Researcher: The target is the ribonuclease P protein component from Sporomusaceae: MHCFKKCEKLRKNQEFQAVYKEGRSLANRMLVLYVLPVEGTERKVGISVSKRLGCAVVRNRCKRLLKEAFRLNRNYLKTGVQLVFICRKPMVGSHYEAVADSFRHICRKSKVWQTGGEES

The starting design is a 64-residue minibinder: QTLKDFVQELKKALAEGDFREALRILREFFSYIVDNGDTLNSEYDRLLEEEAFDVADKIFDQLQ

Structure prediction before any mutation:
Amino acid sequence: MHCFKKCEKLRKNQEFQAVYKEGRSLANRMLVLYVLPVEGTERKVGISVSKRLGCAVVRNRCKRLLKEAFRLNRNYLKTGVQLVFICRKPMVGSHYEAVADSFRHICRKSKVWQTGGEES
Amino acid sequence: QTLKDFVQELKKALAEGDFREALRILREFFSYIVDNGDTLNSEYDRLLEEEAFDVADKIFDQLQ
Repeated sequence: MHCFKKCEKLRKNQEFQAVYKEGRSLANRMLVLYVLPVEGTERKVGISVSKRLGCAVVRNRCKRLLKEAFRLNRNYLKTGVQLVFICRKPMVGSHYEAVADSFRHICRKSKVWQTGGEES
Repeated sequence: QTLKDFVQELKKALAEGDFREALRILREFFSYIVDNGDTLNSEYDRLLEEEAFDVADKIFDQLQ
């Protein structure tokens, strides 16, 4: 199920390139995350799945799992950022809960995780 | 630069443990794939792209 709103999705090549060129990166076992702070309160997210990870069916499953992890956790993530998630080999074939755990972990490690000022 | 150049530069940076340089090359490599990925359709290009991503994974394994 697609869960990105149109306004939250990186769409243009130049948007991905800006994040890669100017952003900071961190990695865990399943993911690499590039973070580019931006002015304002917008948040945009892109997902990159290399052709080497498999055929289209495999790659589309990886994208769907990450989109679902984002959808279910979006309210815990900071705004004013542009994010690119790069899928790594160990994510291929993983169950949703392992992917979601990895998603939350890299967001915390990257200091992107935040629930709001009045709750933890 | 070419995919072969990226593979060679990433391997050198990994072998030397120069992870600041490795990350610099990686952002250039990912940007290159954004611009050129749709045109990299030959078997030769696909094999080089696969090799570059395999080296990138080794770099990230060292950094985590």

Where do they meet?

Modeller: The structures are modelled, so every effect on binding is a prediction, not a measurement. The binder's second helix lies against the target's Asn13, Gln17, Tyr20 and Lys21, and reaches Tyr34 and Ile86 on its strands. The third helix sets acidic side chains against the target's Arg52, Arg88 and Lys89, and ends near Ala27 and Val32.

Researcher: Good or bad for binding: E49R with Q64R?

Modeller: Bad, in the prediction. The binder's Glu49 only grazes target Ser50, while its terminal Gln64 rests on Asn28 and hydrogen-bonds to the Arg29 backbone. The candidate has no dependable pose. Added positive charge may suit this basic surface poorly.

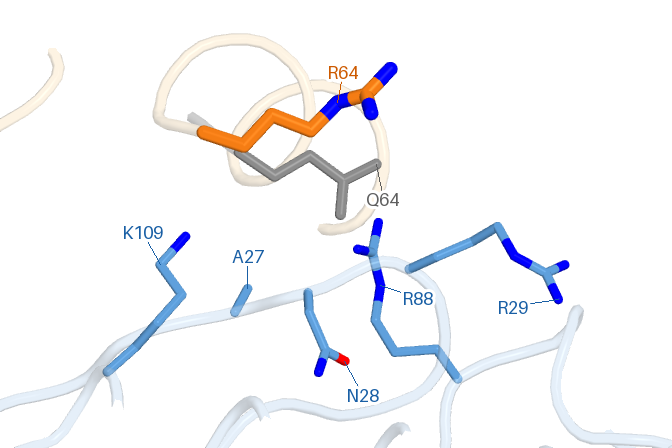
Q64R near target Asn28 and Arg29, with the old side chain gray, the new one orange and target residues blue. Throughout, dashed lines are the polar contacts of just the one model drawn; a bond that most other predictions lack is treated as absent in the text.

Researcher: Do F30H and F60Y weaken the interaction?

Modeller: No, it is predicted to tighten. In the second helix, His30 keeps the phenylalanine's packing on target Tyr20, Tyr34 and Ile86, and adds a hydrogen bond to Tyr34. In the third, Tyr60 still covers target Ala27 and Val32, and now touches and hydrogen-bonds to Ser25. Binder Arg46 no longer sits close to the like-charged Lys51, and binder Glu50 stops packing on Arg52. Rings with polar groups seem to suit both spots, though the credit cannot be divided. This candidate becomes the incumbent.

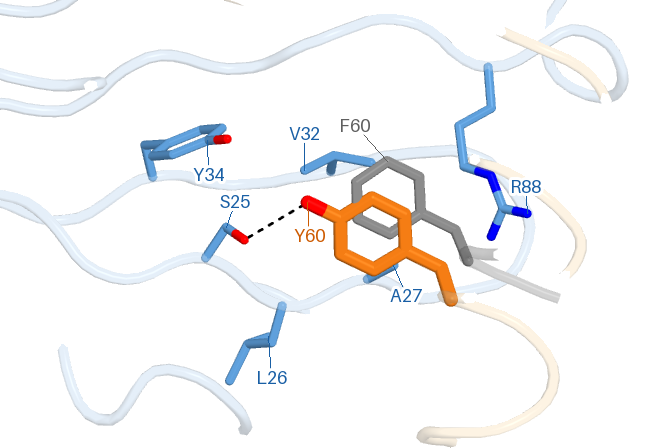
F60Y beside target Ser25, Ala27 and Val32.

Researcher: True or false: the F53L and D61T candidate binds less tightly than the incumbent.

Modeller: True, much less tightly by prediction. In the third helix, Phe53 lies on target Ser50 and Arg52, and Asp61 forms a salt bridge with Arg88. The candidate cannot be placed reliably. Leucine lacks the flat face and threonine the charge, and either could matter.

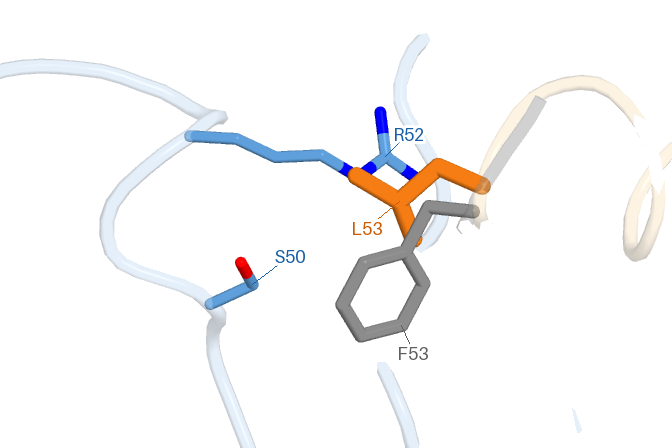
F53L laid onto the incumbent's pose, near target Ser50 and Arg52.

Researcher: True or false: with S31M and G37A, the binder no longer binds as well as the incumbent.

Modeller: True, the computed binding is far poorer. Binder Ser31 hydrogen-bonds to target Gln17 and touches Lys21, while Gly37 just brushes Lys51. Both replacements enlarge the second helix's side chains, but with the new pose uncertain, the contacts don't identify the cause.

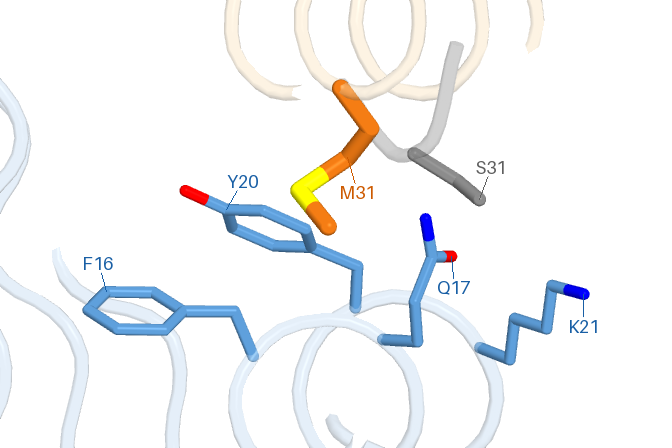
S31M laid onto the incumbent's pose, near target Gln17, Tyr20 and Lys21.

Researcher: Are D35E and Y60M good or bad for binding?

Modeller: Bad, as modelled, and no clear pose emerges. Binder Asp35 hydrogen-bonds to target Gln17, which glutamate could also do. Methionine has neither the ring nor the hydroxyl that Tyr60 uses at target Ser25, Ala27 and Val32, so it is the likelier cause.

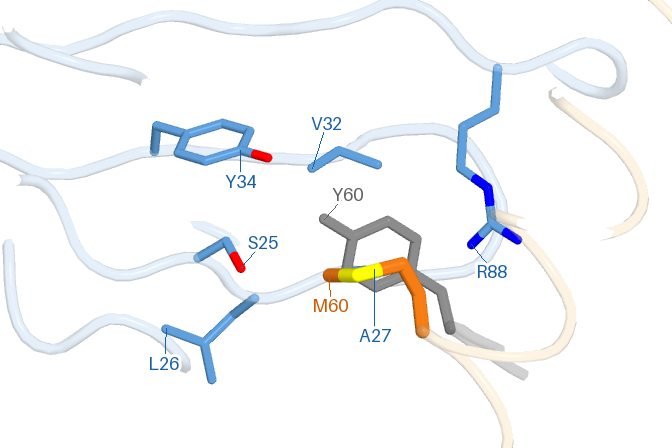
Y60M near target Ser25, Ala27 and Val32.

Researcher: Does D35H with Y60N weaken the interaction?

Modeller: Yes, the predicted weakening is large, and the placement is unresolved. Histidine removes the negative charge beside target Gln17, and asparagine is probably too short and polar to cover Ala27 and Val32 as the binder's tyrosine does.

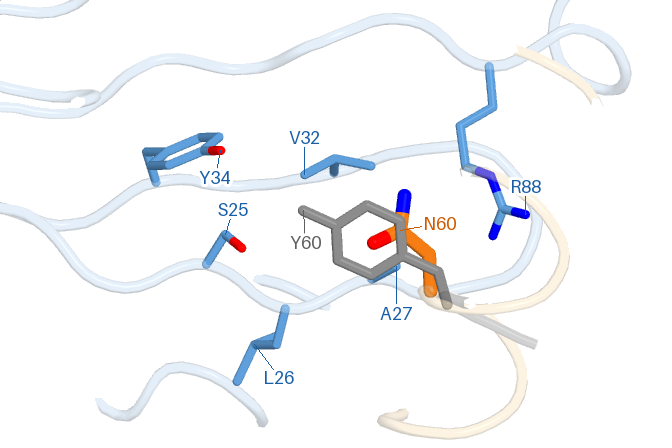
Y60N laid onto the incumbent's pose, near target Ser25, Ala27 and Val32.

Researcher: True or false: H30R with F53D binds less tightly than the incumbent.

Modeller: True, it is expected to bind far less tightly. The binder's His30 nestles among target Tyr20, Tyr34 and Ile86, and its Phe53 covers Ser50 and Arg52. No convincing complex appears. Aspartate might pair with Arg52, but trading both rings for charged groups probably sacrifices too much packing.

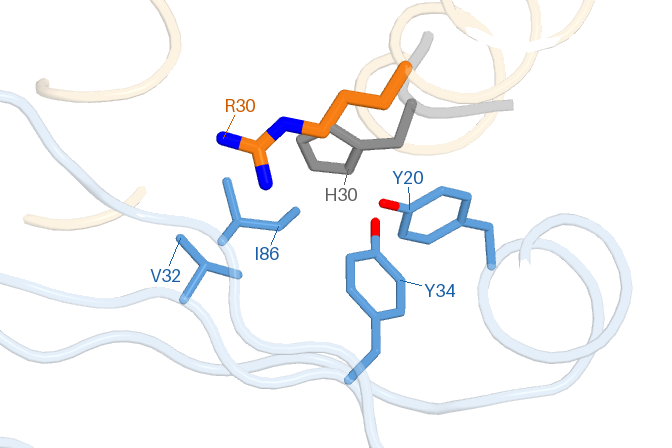
H30R laid onto the incumbent's pose, near target Tyr20, Tyr34 and Ile86.

Researcher: True or false: H30Y and V34D leave the binder short of the incumbent's binding.

Modeller: True, it is predicted to bind less well. Binder Val34 sits against target Asn13, Phe16, Gln17 and Tyr20, where a charge may be costly to bury. Tyrosine may also crowd the space His30 fills. Without a trustworthy pose, both remain guesses.

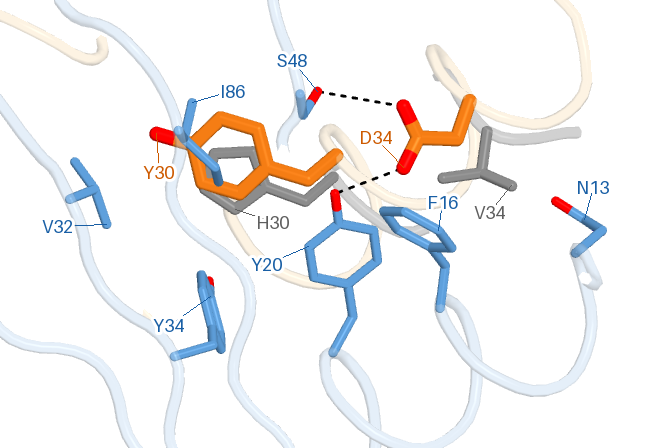
V34D and H30Y near target Asn13, Phe16, Tyr20 and Tyr34.

Researcher: Good or bad: R27Y with Y60F?

Modeller: Very bad, the prediction says, with no settled pose. Arg27, in the second helix, lies along target Tyr20, Lys21 and Tyr34, and a rigid ring may not follow that path. Y60F gives up the bond to target Ser25, but only restores the starting residue, which casts more suspicion on R27Y.

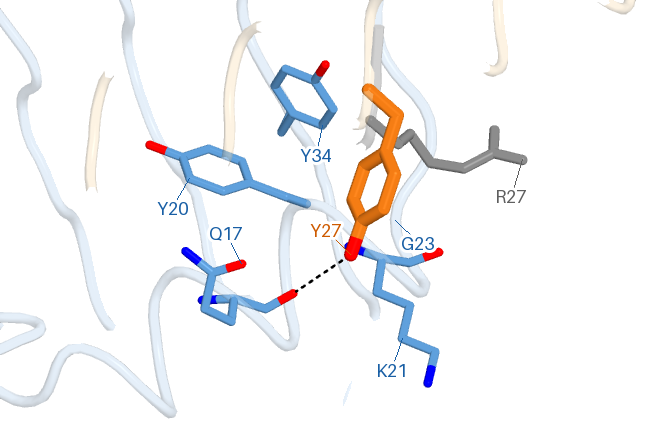
R27Y near target Tyr20, Lys21 and Tyr34.

Researcher: Do L26F and Y60Q weaken the interaction?

Modeller: Yes, greatly, as computed. Binder Leu26 scarcely meets target Tyr34, so a larger residue might disturb the binder's own packing. Glutamine can form hydrogen bonds, but lacks Tyr60's broad surface for target Ala27 and Val32. The new contacts are uncertain.

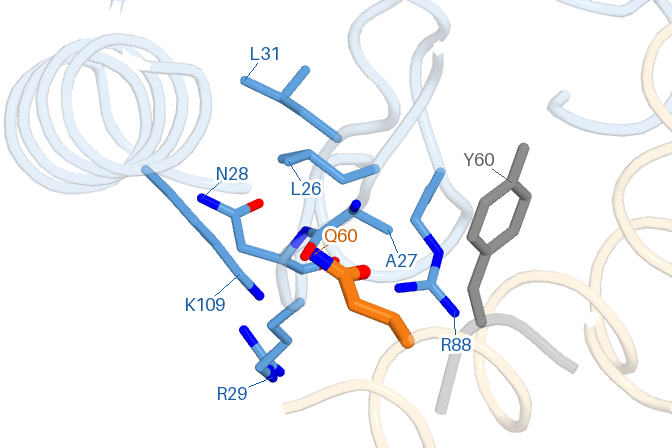
Y60Q laid onto the incumbent's pose, near target Ala27, Asn28 and Arg88.

Researcher: True or false: the L26W and S31Y candidate binds less tightly than the incumbent.

Modeller: True, by a wide predicted margin. Large rings replace the binder's Leu26, at the edge of target Tyr34, and its Ser31, which bonds to Gln17. The second helix may have no room for one or both, though the pose is too doubtful to show a clash.

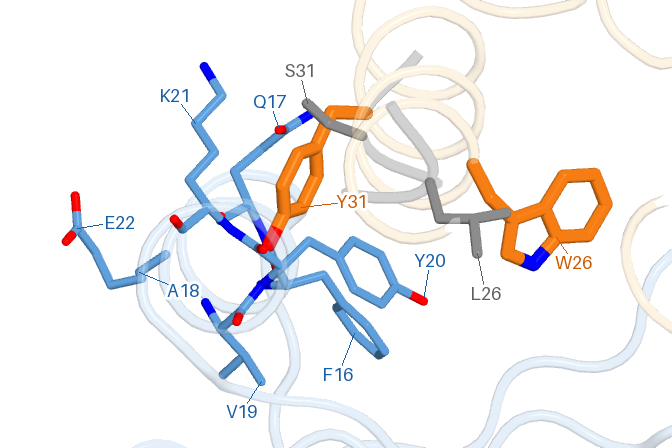
S31Y and L26W laid onto the incumbent's pose, near target Gln17, Tyr20 and Lys21.

Researcher: True or false: with D61A and Q64K, the binder no longer matches the incumbent.

Modeller: True, modelled binding is much worse, and no firm arrangement is found. Alanine cannot make Asp61's salt bridge to target Arg88, and lysine adds positive charge where Gln64 touches target Ala27 and Asn28. Both plausibly reduce attraction to this basic region.

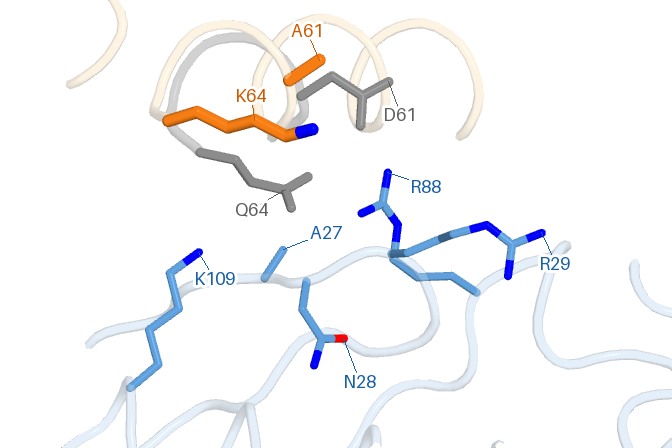
Q64K and D61A laid onto the incumbent's pose, near target Asn28, Arg29 and Arg88.

Researcher: Good or bad for binding: D35E with Y60N?

Modeller: Bad, by prediction, with an unreliable pose and no ring to cover target Ala27 and Val32. The setback is smaller than with D35H and Y60N, suggesting that glutamate suits the spot beside target Gln17 better than histidine.

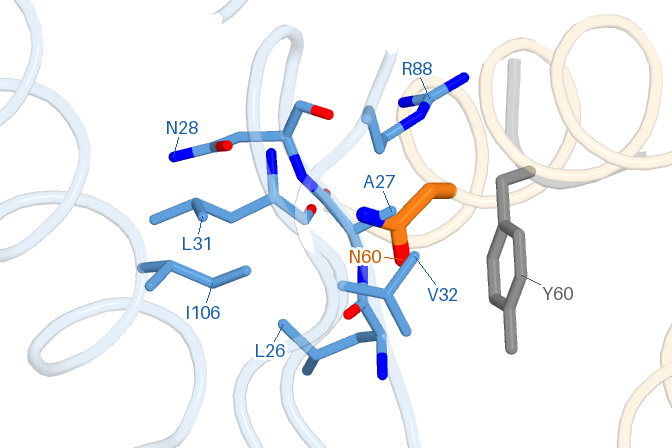
Y60N laid onto the incumbent's pose, near target Ala27, Val32 and Arg88.

Researcher: Does E50Y with Y60N weaken the interaction?

Modeller: Yes, a steep loss is predicted. In the incumbent, binder Glu50 forms a salt bridge with target Lys89, which tyrosine cannot make. But the pose is undetermined, and every candidate with Asn60 has fallen behind, so the bridge's importance is unclear.

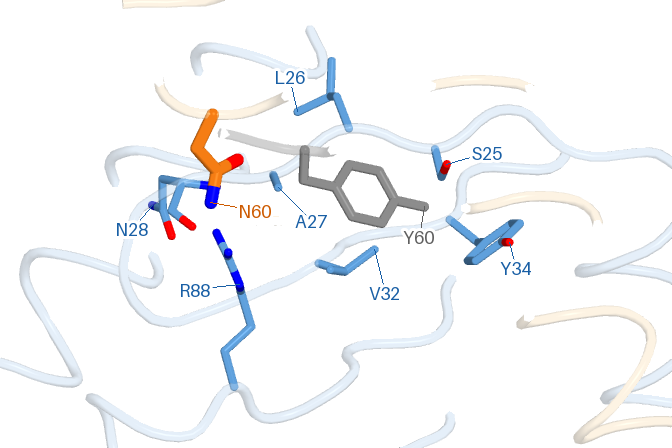
Y60N laid onto the incumbent's pose, near target Ser25, Ala27 and Val32.

Researcher: True or false: D35L with D57S binds less tightly than the incumbent.

Modeller: True, far less tightly in the model, and without a credible placement. Binder Asp57 bridges both Arg52 and Arg88 on the target, which neutral serine is unlikely to match. Leucine also lacks the polar group that binder Asp35 offers target Gln17.

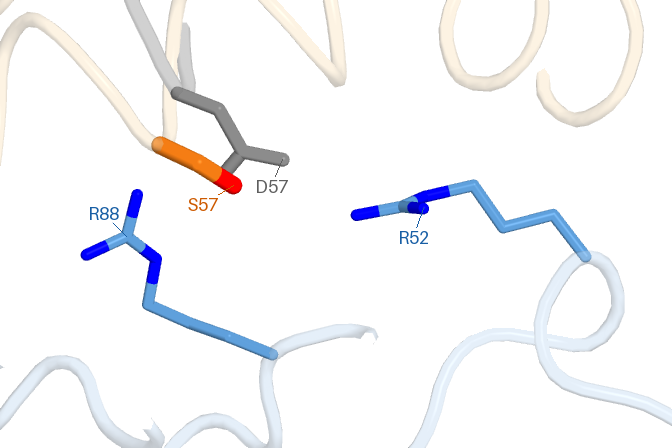
D57S laid onto the incumbent's pose, near target Arg52 and Arg88.

Researcher: True or false: with L23Y and L26F, binding falls below the incumbent's.

Modeller: True, it is expected to fall a long way. These second-helix leucines only skim target Ser25 and Tyr34, respectively, and the new pose is ambiguous, so contacts explain little. The added bulk may distort the binder or hold it off the target.

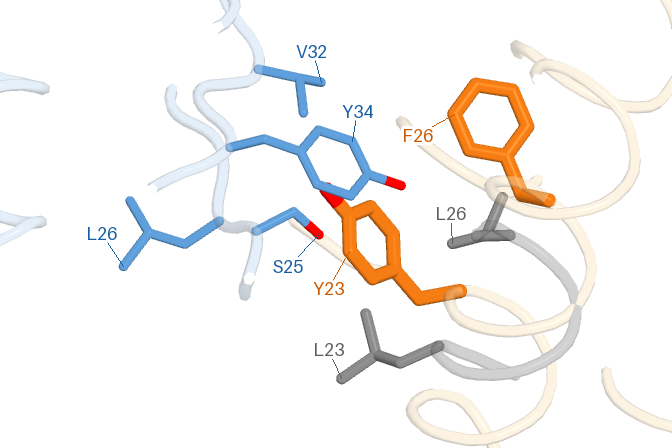
L26F and L23Y laid onto the incumbent's pose, near target Ser25 and Tyr34.

Researcher: Are F53L and D61Q good or bad?

Modeller: Very bad for computed binding, with no secure pose. Glutamine is longer than the threonine tried earlier, but equally unable to form a salt bridge with target Arg88. The binder's ring against target Ser50 and Arg52 is gone again too, so the effects stay entangled.

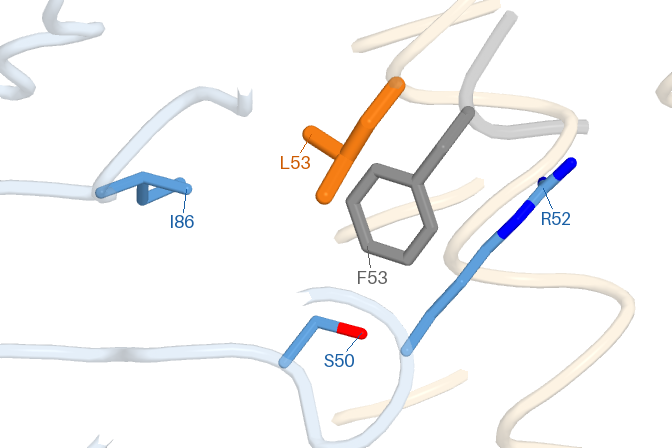
F53L near target Ser50, Arg52 and Ile86.

Researcher: Do V34N and D35E weaken the interaction?

Modeller: No, it is predicted to tighten greatly. Binder Asn34 keeps valine's packing on target Phe16 and Tyr20 but drops its contacts with Asn13 and Gln17, while Glu35 preserves the hydrogen bond to Gln17. These contacts don't explain the gain. A neutral amide may suit this partly polar spot better than valine or aspartate, but neither replacement is tested alone. Both carry forward into the new incumbent.

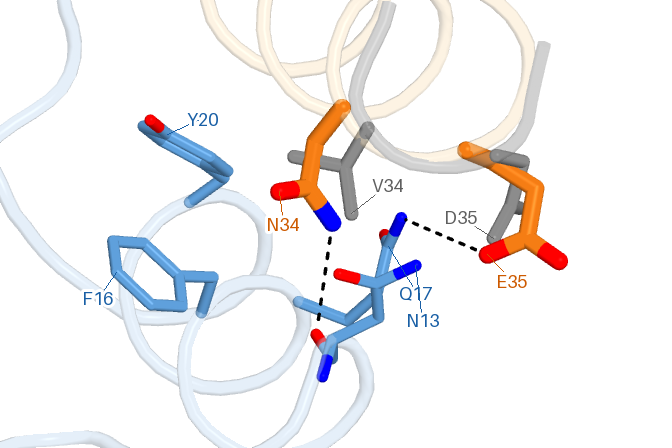
V34N and D35E beside target Asn13, Phe16, Gln17 and Tyr20.

Researcher: True or false: the S31M and E50S candidate binds less tightly than the incumbent.

Modeller: False, it is predicted to bind more tightly. Binder Met31 loses serine's side-chain bond to target Gln17 but keeps the backbone one, and packs on Gln17 and Lys21 as well as Tyr20. Binder Ser50 trades the Lys89 salt bridge for contact with Arg52. Elsewhere, the binder's Gln64 regains its bond to the Arg29 backbone, while its Glu49 and Tyr60 lose theirs to target Ser50 and Ser25. Wider packing may outweigh these losses. The earlier setback with S31M could therefore reflect G37A or the different neighbours. Both replacements are kept.

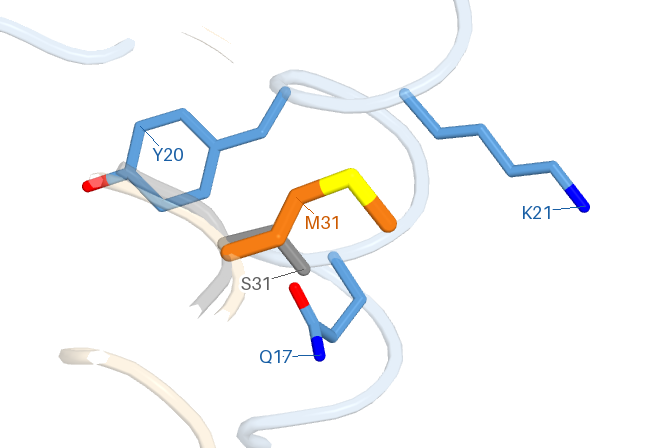
S31M against target Gln17, Tyr20 and Lys21.

Researcher: Which design is best overall?

Modeller: That last candidate, carrying F30H, S31M, V34N, D35E, E50S and F60Y. Its modelled interface is confident, and its predicted binding is far better than the starting design's: QTLKDFVQELKKALAEGDFREALRILREFHMYINENGDTLNSEYDRLLESEAFDVADKIYDQLQ

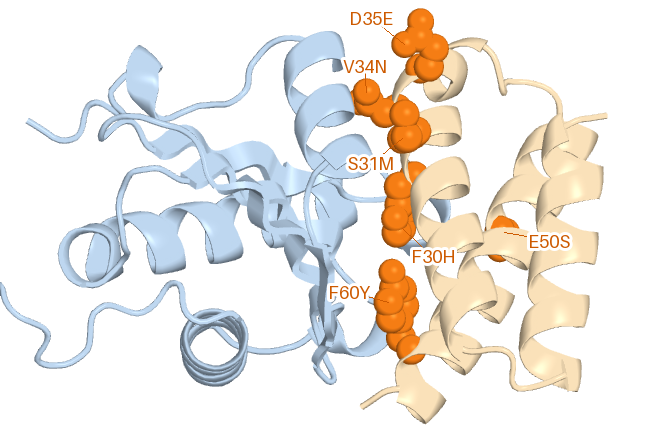
The final complex, with the target pale blue, the binder pale orange and side chains that differ from the start as orange spheres.

Researcher: What does this target want from a binder?

Modeller: On the second helix, the predictions favor a compact, hydrogen-bonding ring like His30 among target Tyr20, Tyr34 and Ile86, and a flexible Met31 along Gln17, Tyr20 and Lys21. They favor Arg27, which bonds to the target's backbone at Tyr20, Lys21 and Gly23, and neutral Asn34, which in the final model bonds to target Asn13. Glu35 accompanies it, though it is not among the final contacts.

On the third helix, they favor the acids Asp54, Asp57 and Asp61 facing target Arg52 and Arg88, with a small serine accepted at binder position 50. They also favor two aromatic residues: Phe53 on target Ser50 and Arg52, and Tyr60 on Ala27, Val32 and Arg88, where the ring appears to matter more than the bond to Ser25.

They disfavor losing those rings, neutralizing Asp57 or Asp61, adding positive charge at the binder's tail, and putting bulky aromatics at binder positions 23, 26, 27 or 31. Since the replacements all come in pairs, each single-position preference remains an inference.